# A nanobody against a bacterial DUF2185 domain-containing protein

This site on a bacterial DUF2185 domain-containing protein mixes aromatic rings with acidic loops and a short basic stretch. A binder has to cover the nonpolar surface without stripping water from charges that it cannot pair. Every structure and every claim about binding here comes from computational prediction rather than measurement.

The target sequence: MNVDPNRKAYVCIHVFDNTRPINLVSRPDGDWCFLCGEEHDDDASQYRVVGIGHLFDRDNSLLELKDLQPDWEAERAAPRGAWLRTRCEFDD

The starting nanobody (VHH): EVQLVESGGGLVQPGRSLTLSCAASGFISSIFSMGWYRQAPGKQRELVAAIIARMPLYADSVKGRFTISRDNAKNSIYLQMNSLRPEDTALYYCAADLKYEPGLYWGQGTQVTVSS

The predicted pose of the binder on its target:
Amino acid sequence: MNVDPNRKAYVCIHVFDNTRPINLVSRPDGDWCFLCGEEHDDDASQYRVVGIGHLFDRDNSLLELKDLQPDWEAERAAPRGAWLRTRCEFDD
Amino acid sequence: EVQLVESGGGLVQPGRSLTLSCAASGFISSIFSMGWYRQAPGKQRELVAAIIARMPLYADSVKGRFTISRDNAKNSIYLQMNSLRPEDTALYYCAADLKYEPGLYWGQGTQVTVSS
Repeated sequence: MNVDPNRKAYVCIHVFDNTRPINLVSRPDGDWCFLCGEEHDDDASQYRVVGIGHLFDRDNSLLELKDLQPDWEAERAAPRGAWLRTRCEFDD
Repeated sequence: EVQLVESGGGLVQPGRSLTLSCAASGFISSIFSMGWYRQAPGKQRELVAAIIARMPLYADSVKGRFTISRDNAKNSIYLQMNSLRPEDTALYYCAADLKYEPGLYWGQGTQVTVSS
């Protein structure tokens, strides 16, 4: 993996608590976000920060995405499903 | 390494508005996120607002009254504080979280006092 495992990444609370699988991985501005893919409130309590290495250790299907480019995202309908890659959309 | 300078605090009456500013300098490419915290006398420092992955996020106590924004050209974040209440009285700090290091970098703080 080309990413330093200590690099910080954002996760939604459901990914953090392991109550939902990771179905959306996004790289806005080159950051890493690992999300369940469902709707969340815009409350700060809905997000956490982790070292990215913990996420790859937890779900090795994510290793396919180590080449995901900045400002791109990948989404799947279910765990172990195929990833669909698209550009991130920004509403600045 | 990273330096943060806040401004814009002051004494205002309840119901009025203030805008806080924070300018970042130094090794700004190392910044993971920036945000506003506050500490009232005798209380713990608490998160007020942050921008995470282009998404503004807020503490419940300030939702609908405060707005965080960012100016990338000036390496600055702002906090627009509307409908101020005496409970908002605190020393307000700008903070930066870095990509690979634990802990936060803090500004010096700017005092906001809401009083009749």

Numbering runs sequentially along each chain and follows no antibody scheme. Each candidate is made from, and compared with, the parent sequence, meaning the best design up to that point.

## CDR1 and the target strand around Tyr10

The first candidate has leucine in place of Phe32, a CDR1 residue whose ring lies against the target's Lys8, Ala9, Tyr10 and Val49. Under this mutation, the predicted affinity moves upward, and Leu32 enters the parent sequence. It keeps target Lys8 and Tyr10, gives up Ala9 and Val49, and reaches Asp31. The binder's Ser33 also gains a hydrogen bond to target Tyr10, and its Leu47 meets target Ala44, so the smaller side chain may let the surfaces settle together.

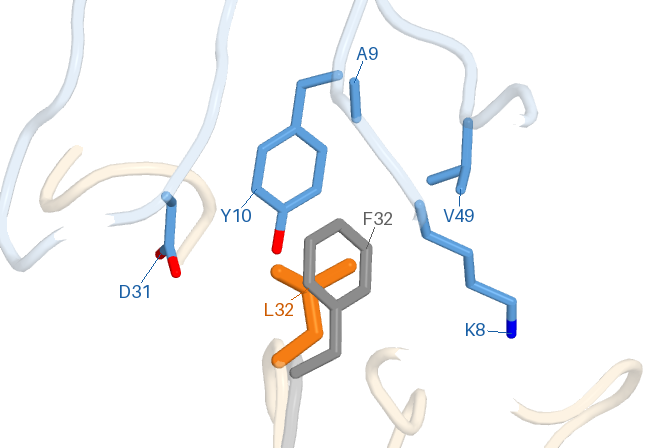
Leucine (orange) in place of Phe32 (gray), with target Lys8, Ala9, Tyr10, Asp31 and Val49 in blue. The close-ups each come from a single predicted structure, whose polar contacts are dashed; a bond that most other predictions lack is treated as absent in the text.

Next come arginine in place of Leu32 and lysine in place of Met55. The leucine touches target Lys8, Tyr10 and Asp31, and the methionine rests on target Tyr47. With this pair, the modelled association seems to deteriorate severely. No reliable binding arrangement emerges. Burying new charges, one beside target Lys8, is plausibly costly, but the two effects cannot be separated.

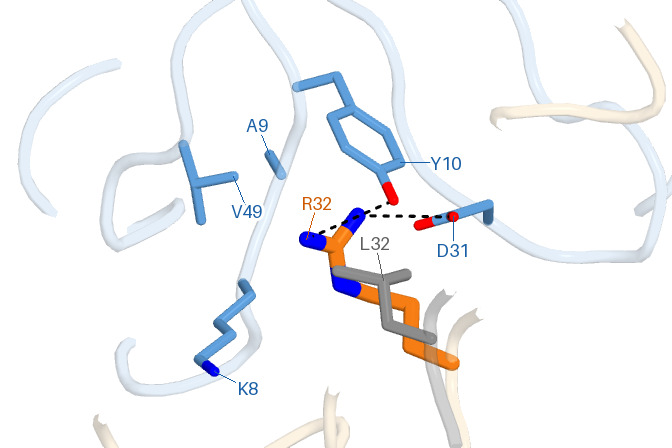
Arginine in place of Leu32, with target Lys8, Tyr10, Asp31 and Val49.

## CDR2 and its neighbours

Tryptophan in place of Arg54 replaces a side chain that forms a salt bridge with target Asp29 and leans on target Phe90. Swap it in and the nanobody ends up a weaker binder in the prediction. The indole lies against target Pro28, Asp31 and Cys33, and the binder shifts, making some new contacts but losing those recently gained by its Ser33 and Leu47. The added nonpolar surface apparently does not repay the lost charge pair.

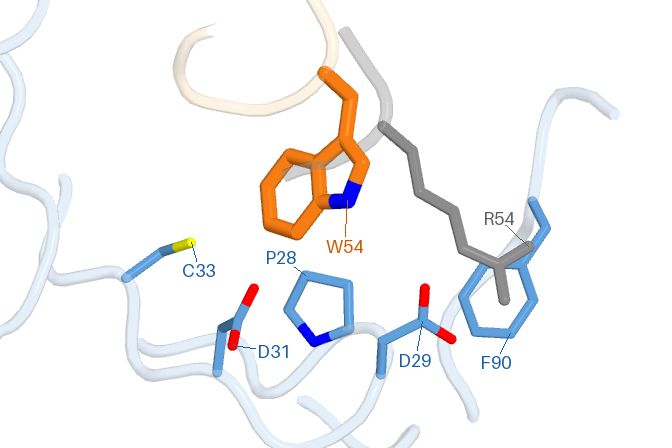
Tryptophan in place of Arg54, with target Pro28, Asp29, Asp31, Cys33 and Phe90.

Another candidate carries glycine in place of Ser33, which hydrogen-bonds to target Tyr10, and phenylalanine in place of Ile51, which has no consistent contact with the target. Under these mutations, the computed affinity rises, and both are carried forward. Each new residue only grazes target Tyr10, while the binder's Ile52 gains target Tyr47 and its Leu32 leaves target Asp31. The loops may sit a little differently, though neither mutation can be credited alone.

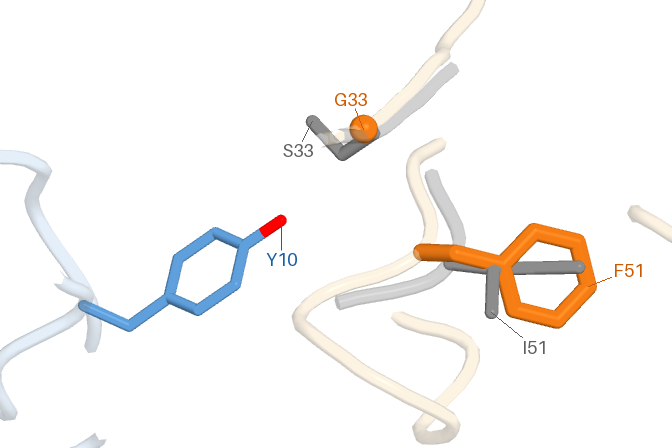
Glycine in place of Ser33 and phenylalanine in place of Ile51, with target Tyr10.

Now take glutamine in place of Tyr58, whose main chain hydrogen-bonds to the main chain of target Asp42 and Ala44. With glutamine, the predicted association seems to improve greatly, and Gln58 joins the parent sequence. It retains only the bond to target Ala44, and the binder's Lys63 comes away from target Asp43. Farther off, the binder's Leu32 and Asp97 both close onto target Val49, and Asp97 also presses against target Lys8. The local contacts do not explain the gain, which may come from this distant tightening.

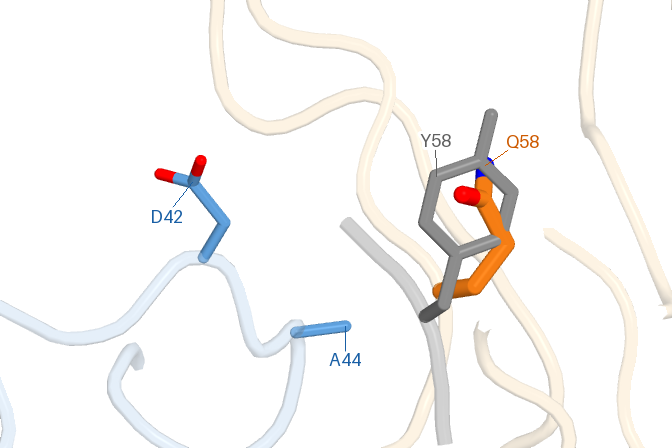
Glutamine in place of Tyr58, with target Asp42 and Ala44.

## The surface around target Lys8, Tyr10 and Val49

Isoleucine in place of Leu32 changes shape without changing size. The leucine now nestles among target Lys8, Tyr10 and Val49, with a backbone hydrogen bond to that tyrosine. Swap in its isomer and the expected result is a much weaker binder. Ile32 keeps the hydrogen bond but packs only against target Lys8, and the binder's Asp97 loses its packing on that lysine. Branching at the beta carbon probably puts bulk too near the backbone and too little at the tip.

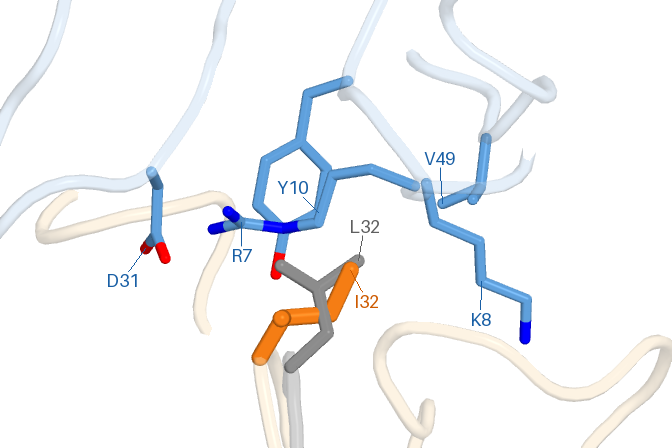
Isoleucine in place of Leu32, with target Lys8, Tyr10 and Val49.

The following candidate combines leucine in place of Ala50, which just brushes target Ala44, with tryptophan in place of Ala53, which sits on target Tyr10. Under the two enlargements, the predicted affinity moves downward. Trp53 spreads over target Tyr10, Pro28, Cys33 and Tyr47, while Leu50 makes only glancing contacts. The binder's Leu32 picks up target Ala9 and Asp31 but loses Val49 and the backbone bond to Tyr10. Bulk at one or both positions seems to disturb the neighbouring fit.

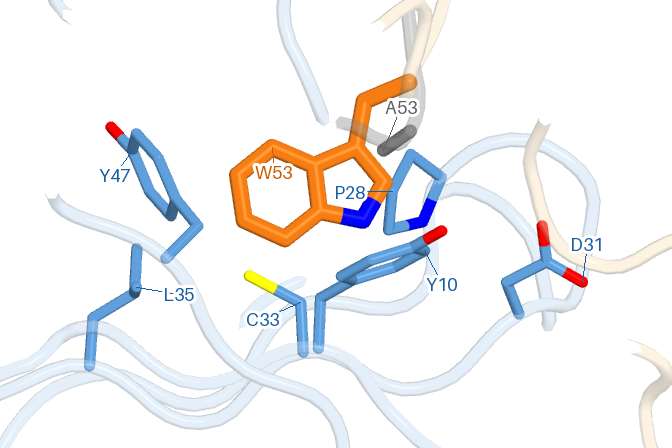
Tryptophan in place of Ala53, with target Tyr10, Pro28, Cys33 and Tyr47.

Valine in place of Leu32 shortens the side chain that spans target Lys8, Tyr10 and Val49. With valine, the computed association seems to deteriorate sharply. The binder has no dependable placement, so there are no contacts to read. Valine shares isoleucine's beta branch and has less reach, which suggests a similar mismatch of shape.

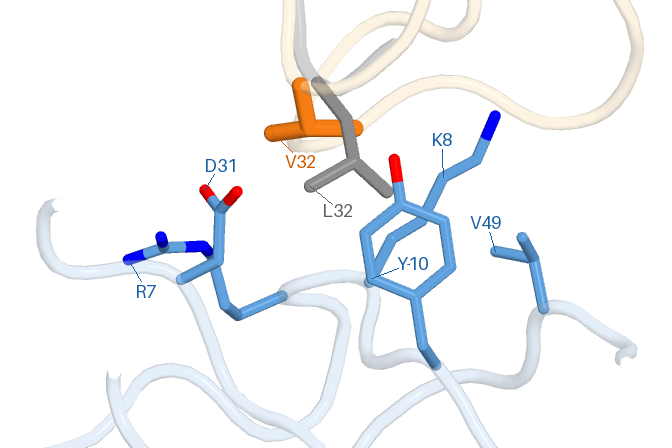
Valine in place of Leu32, with target Arg7, Lys8, Tyr10 and Val49.

Aspartate in place of Leu32 offers those same target residues, Lys8 among them, a roughly leucine-shaped side chain with a negative charge. Swap it in and the nanobody is predicted to bind far more weakly. No convincing complex forms in the model. Removing water from a carboxylate beside target Tyr10 and Val49 probably costs more than pairing with the lysine could return.

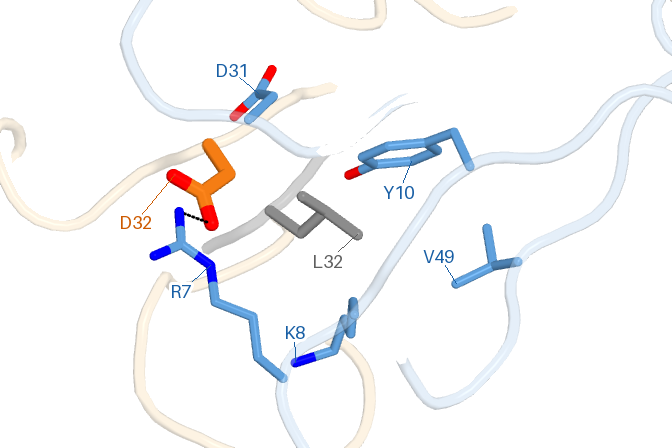
Aspartate in place of Leu32, with target Lys8, Tyr10, Asp31 and Val49.

Valine in place of Leu32 then returns alongside serine in place of Arg54. The leucine covers the patch around target Tyr10, while the arginine now bridges to target Asp29 and Asp92 and lies against Phe90. Under this combination, the modelled affinity falls steeply. The binding geometry is again uncertain, and since valine does that alone, we learn little about serine.

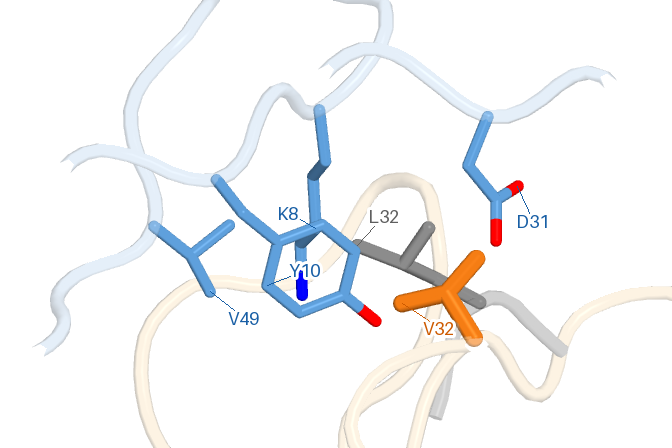
Valine in place of Leu32, with target Lys8, Tyr10, Asp31 and Val49.

## The charged and aromatic contacts of CDR2 and CDR3

Lysine in place of Arg54 preserves the positive charge facing target Asp29, Phe90 and Asp92. With lysine, the predicted association seems to deteriorate. Lys54 still pairs with target Asp29 and touches Pro28, but target Asp92 and Phe90 are lost. Arginine's broad, flat guanidinium group is likely better at spanning carboxylates while resting on a ring.

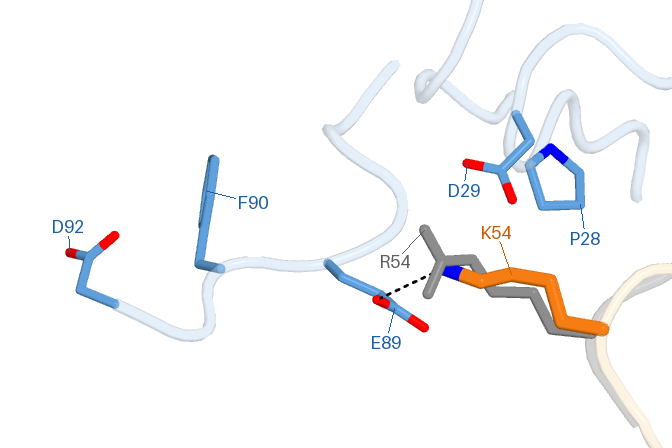
Lysine in place of Arg54, with target Pro28, Asp29, Phe90 and Asp92.

The next candidate has leucine in place of Ile52 and arginine in place of Leu98. The isoleucine contacts target Tyr10 and Tyr47, and Leu98, in CDR3, hydrogen-bonds through its backbone to target Lys8. Swap in both and the model gives a much weaker binder. Both positions keep their partners, yet the binder's Ala53 moves from target Tyr10 to Pro28, its Leu32 loses the bond to target Tyr10, and its Asp97 no longer packs against target Lys8. The damage looks indirect, and this pair alone cannot assign it.

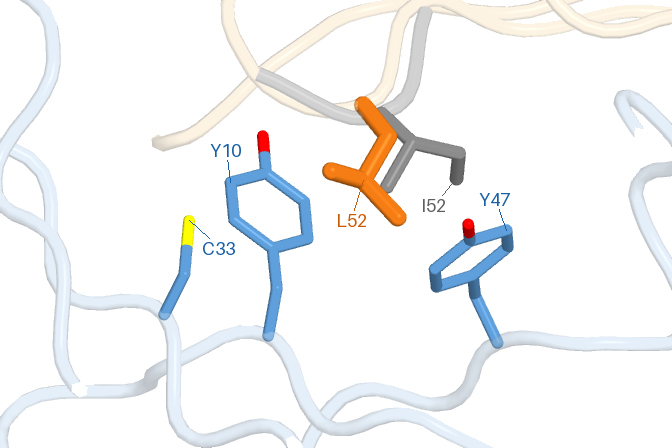
Leucine in place of Ile52, with target Tyr10, Cys33 and Tyr47.

Leucine in place of Ile52 also appears by itself, at the same contact with target Tyr10 and Tyr47. Under this single mutation, the expected affinity moves far downward, so Arg98 is not needed for a large loss. Leu52 touches both rings, but the binder's Ala53 again trades target Tyr10 for Pro28. Its Leu32 loses target Val49, and its Asp97 loses packing on target Lys8. Isoleucine's shape may hold the surrounding residues in register.

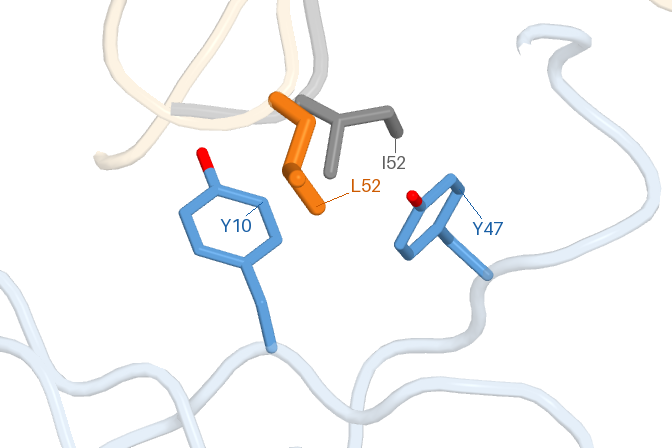
Leucine in place of Ile52, with target Tyr10 and Tyr47.

Serine in place of Lys99 removes a positive charge close to target Arg7. The lysine also lies against that arginine and shares a main-chain hydrogen bond with target Lys8. With serine, the computed association seems to deteriorate badly. No trustworthy arrangement remains. The long side chain's packing, and perhaps its support of the backbone pairing, may outweigh any repulsion.

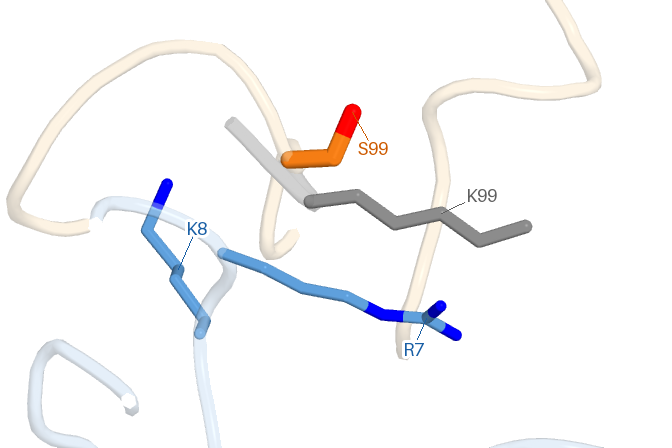
Serine in place of Lys99, with target Arg7 and Lys8.

Glutamine in place of Ile52 brings an amide to the contact with target Tyr10 and Tyr47. Swap it in and the nanobody ends up, by prediction, a far weaker binder. It cannot be placed on the target with confidence. A flexible polar chain is presumably a poor substitute for a compact hydrocarbon against these rings.

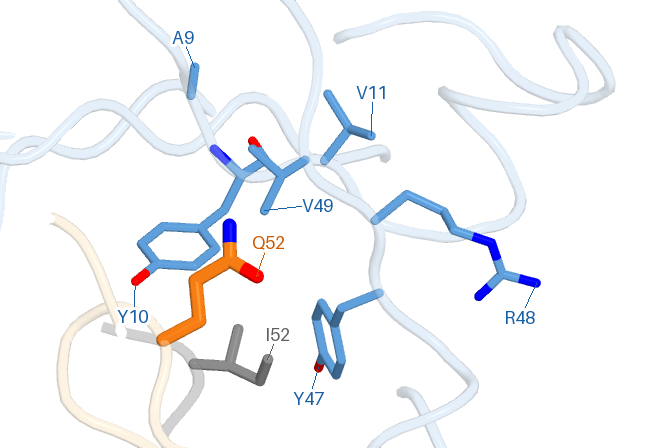
Glutamine in place of Ile52, laid onto the pose of the parent sequence, with target Tyr10, Tyr47 and Val49.

## The target's Lys8 strand and Asp29 loop

Glutamine in place of Leu32 puts a neutral polar group where leucine meets target Lys8, Tyr10 and Val49. Under this mutation, the predicted affinity moves downward. Gln32 still touches target Lys8 and Tyr10 but lacks the backbone bond, and both it and the binder's Asp97 lose target Val49. The loss is milder than with isoleucine, valine or aspartate, perhaps because glutamine has reach without a beta branch or a charge.

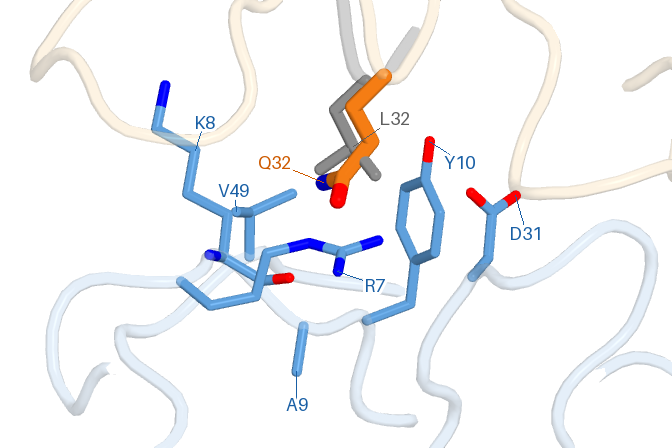
Glutamine in place of Leu32, with target Lys8, Ala9, Tyr10 and Val49.

Serine in place of Arg54 is also paired with phenylalanine in place of Leu98. The arginine engages target Asp29, Phe90 and Asp92, and the leucine's backbone bonds to target Lys8. With these mutations, the modelled association seems to deteriorate greatly. Ser54 manages only a hydrogen bond to target Asp29, while Phe98 keeps the backbone bond. The binder's Ile52 gains target Ala44, but its Asp97 stops packing against target Lys8 and Val49. The missing salt bridges are a likely cause, although phenylalanine may contribute.

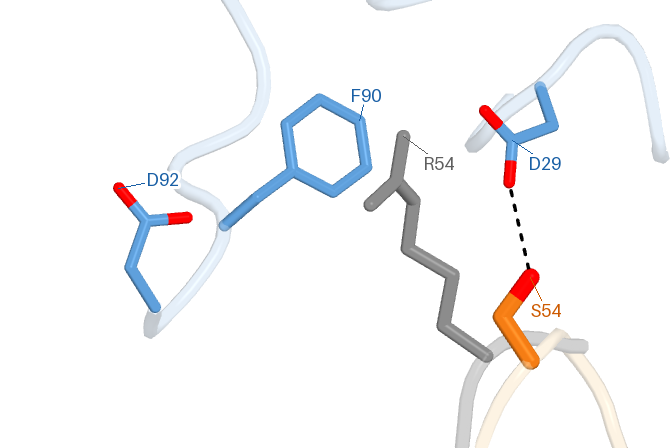
Serine in place of Arg54, with target Asp29, Phe90 and Asp92.

## The interface as a whole

The best design carries leucine in place of Phe32, glycine in place of Ser33, phenylalanine in place of Ile51 and glutamine in place of Tyr58. It is predicted to bind far better than the starting nanobody, and its interface is modelled with confidence.

Its sequence: EVQLVESGGGLVQPGRSLTLSCAASGFISSILGMGWYRQAPGKQRELVAAFIARMPLQADSVKGRFTISRDNAKNSIYLQMNSLRPEDTALYYCAADLKYEPGLYWGQGTQVTVSS

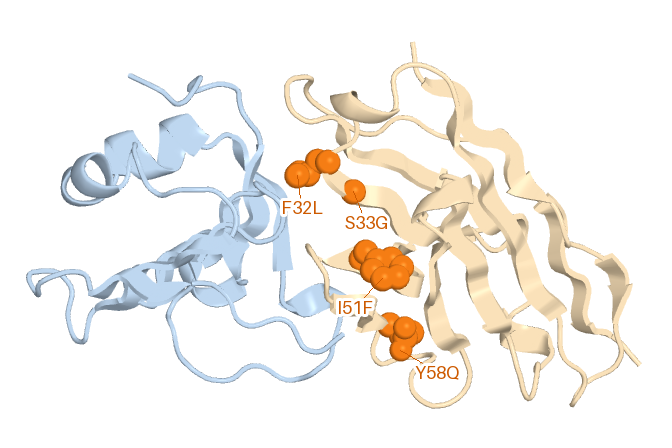
The whole final complex, with the target pale blue, the binder pale orange and the side chains that differ from the start as orange spheres.

The predictions favor precisely shaped hydrocarbon around the target's Tyr10. That means leucine at binder position 32, reaching target Lys8 and Val49 as well, and isoleucine at 52, also touching target Tyr47. The isomers are not interchangeable at either position. Binder position 54 does best with arginine, which serves target Asp29, Asp92 and Phe90 together. In CDR3, the favored design keeps Lys99 against target Arg7 and holds target Lys8 through backbone hydrogen bonds and a salt bridge from binder Asp97. Glutamine is preferred to tyrosine at binder position 58, and Gly33 and Phe51 are supported as a pair.

The same predictions argue against beta-branched, charged or polar residues at binder position 32, glutamine at 52, serine at 99, and enlarging 50 and 53 together. At this site they favor side chains that preserve the fit of their neighbours over those that simply cover more of the target.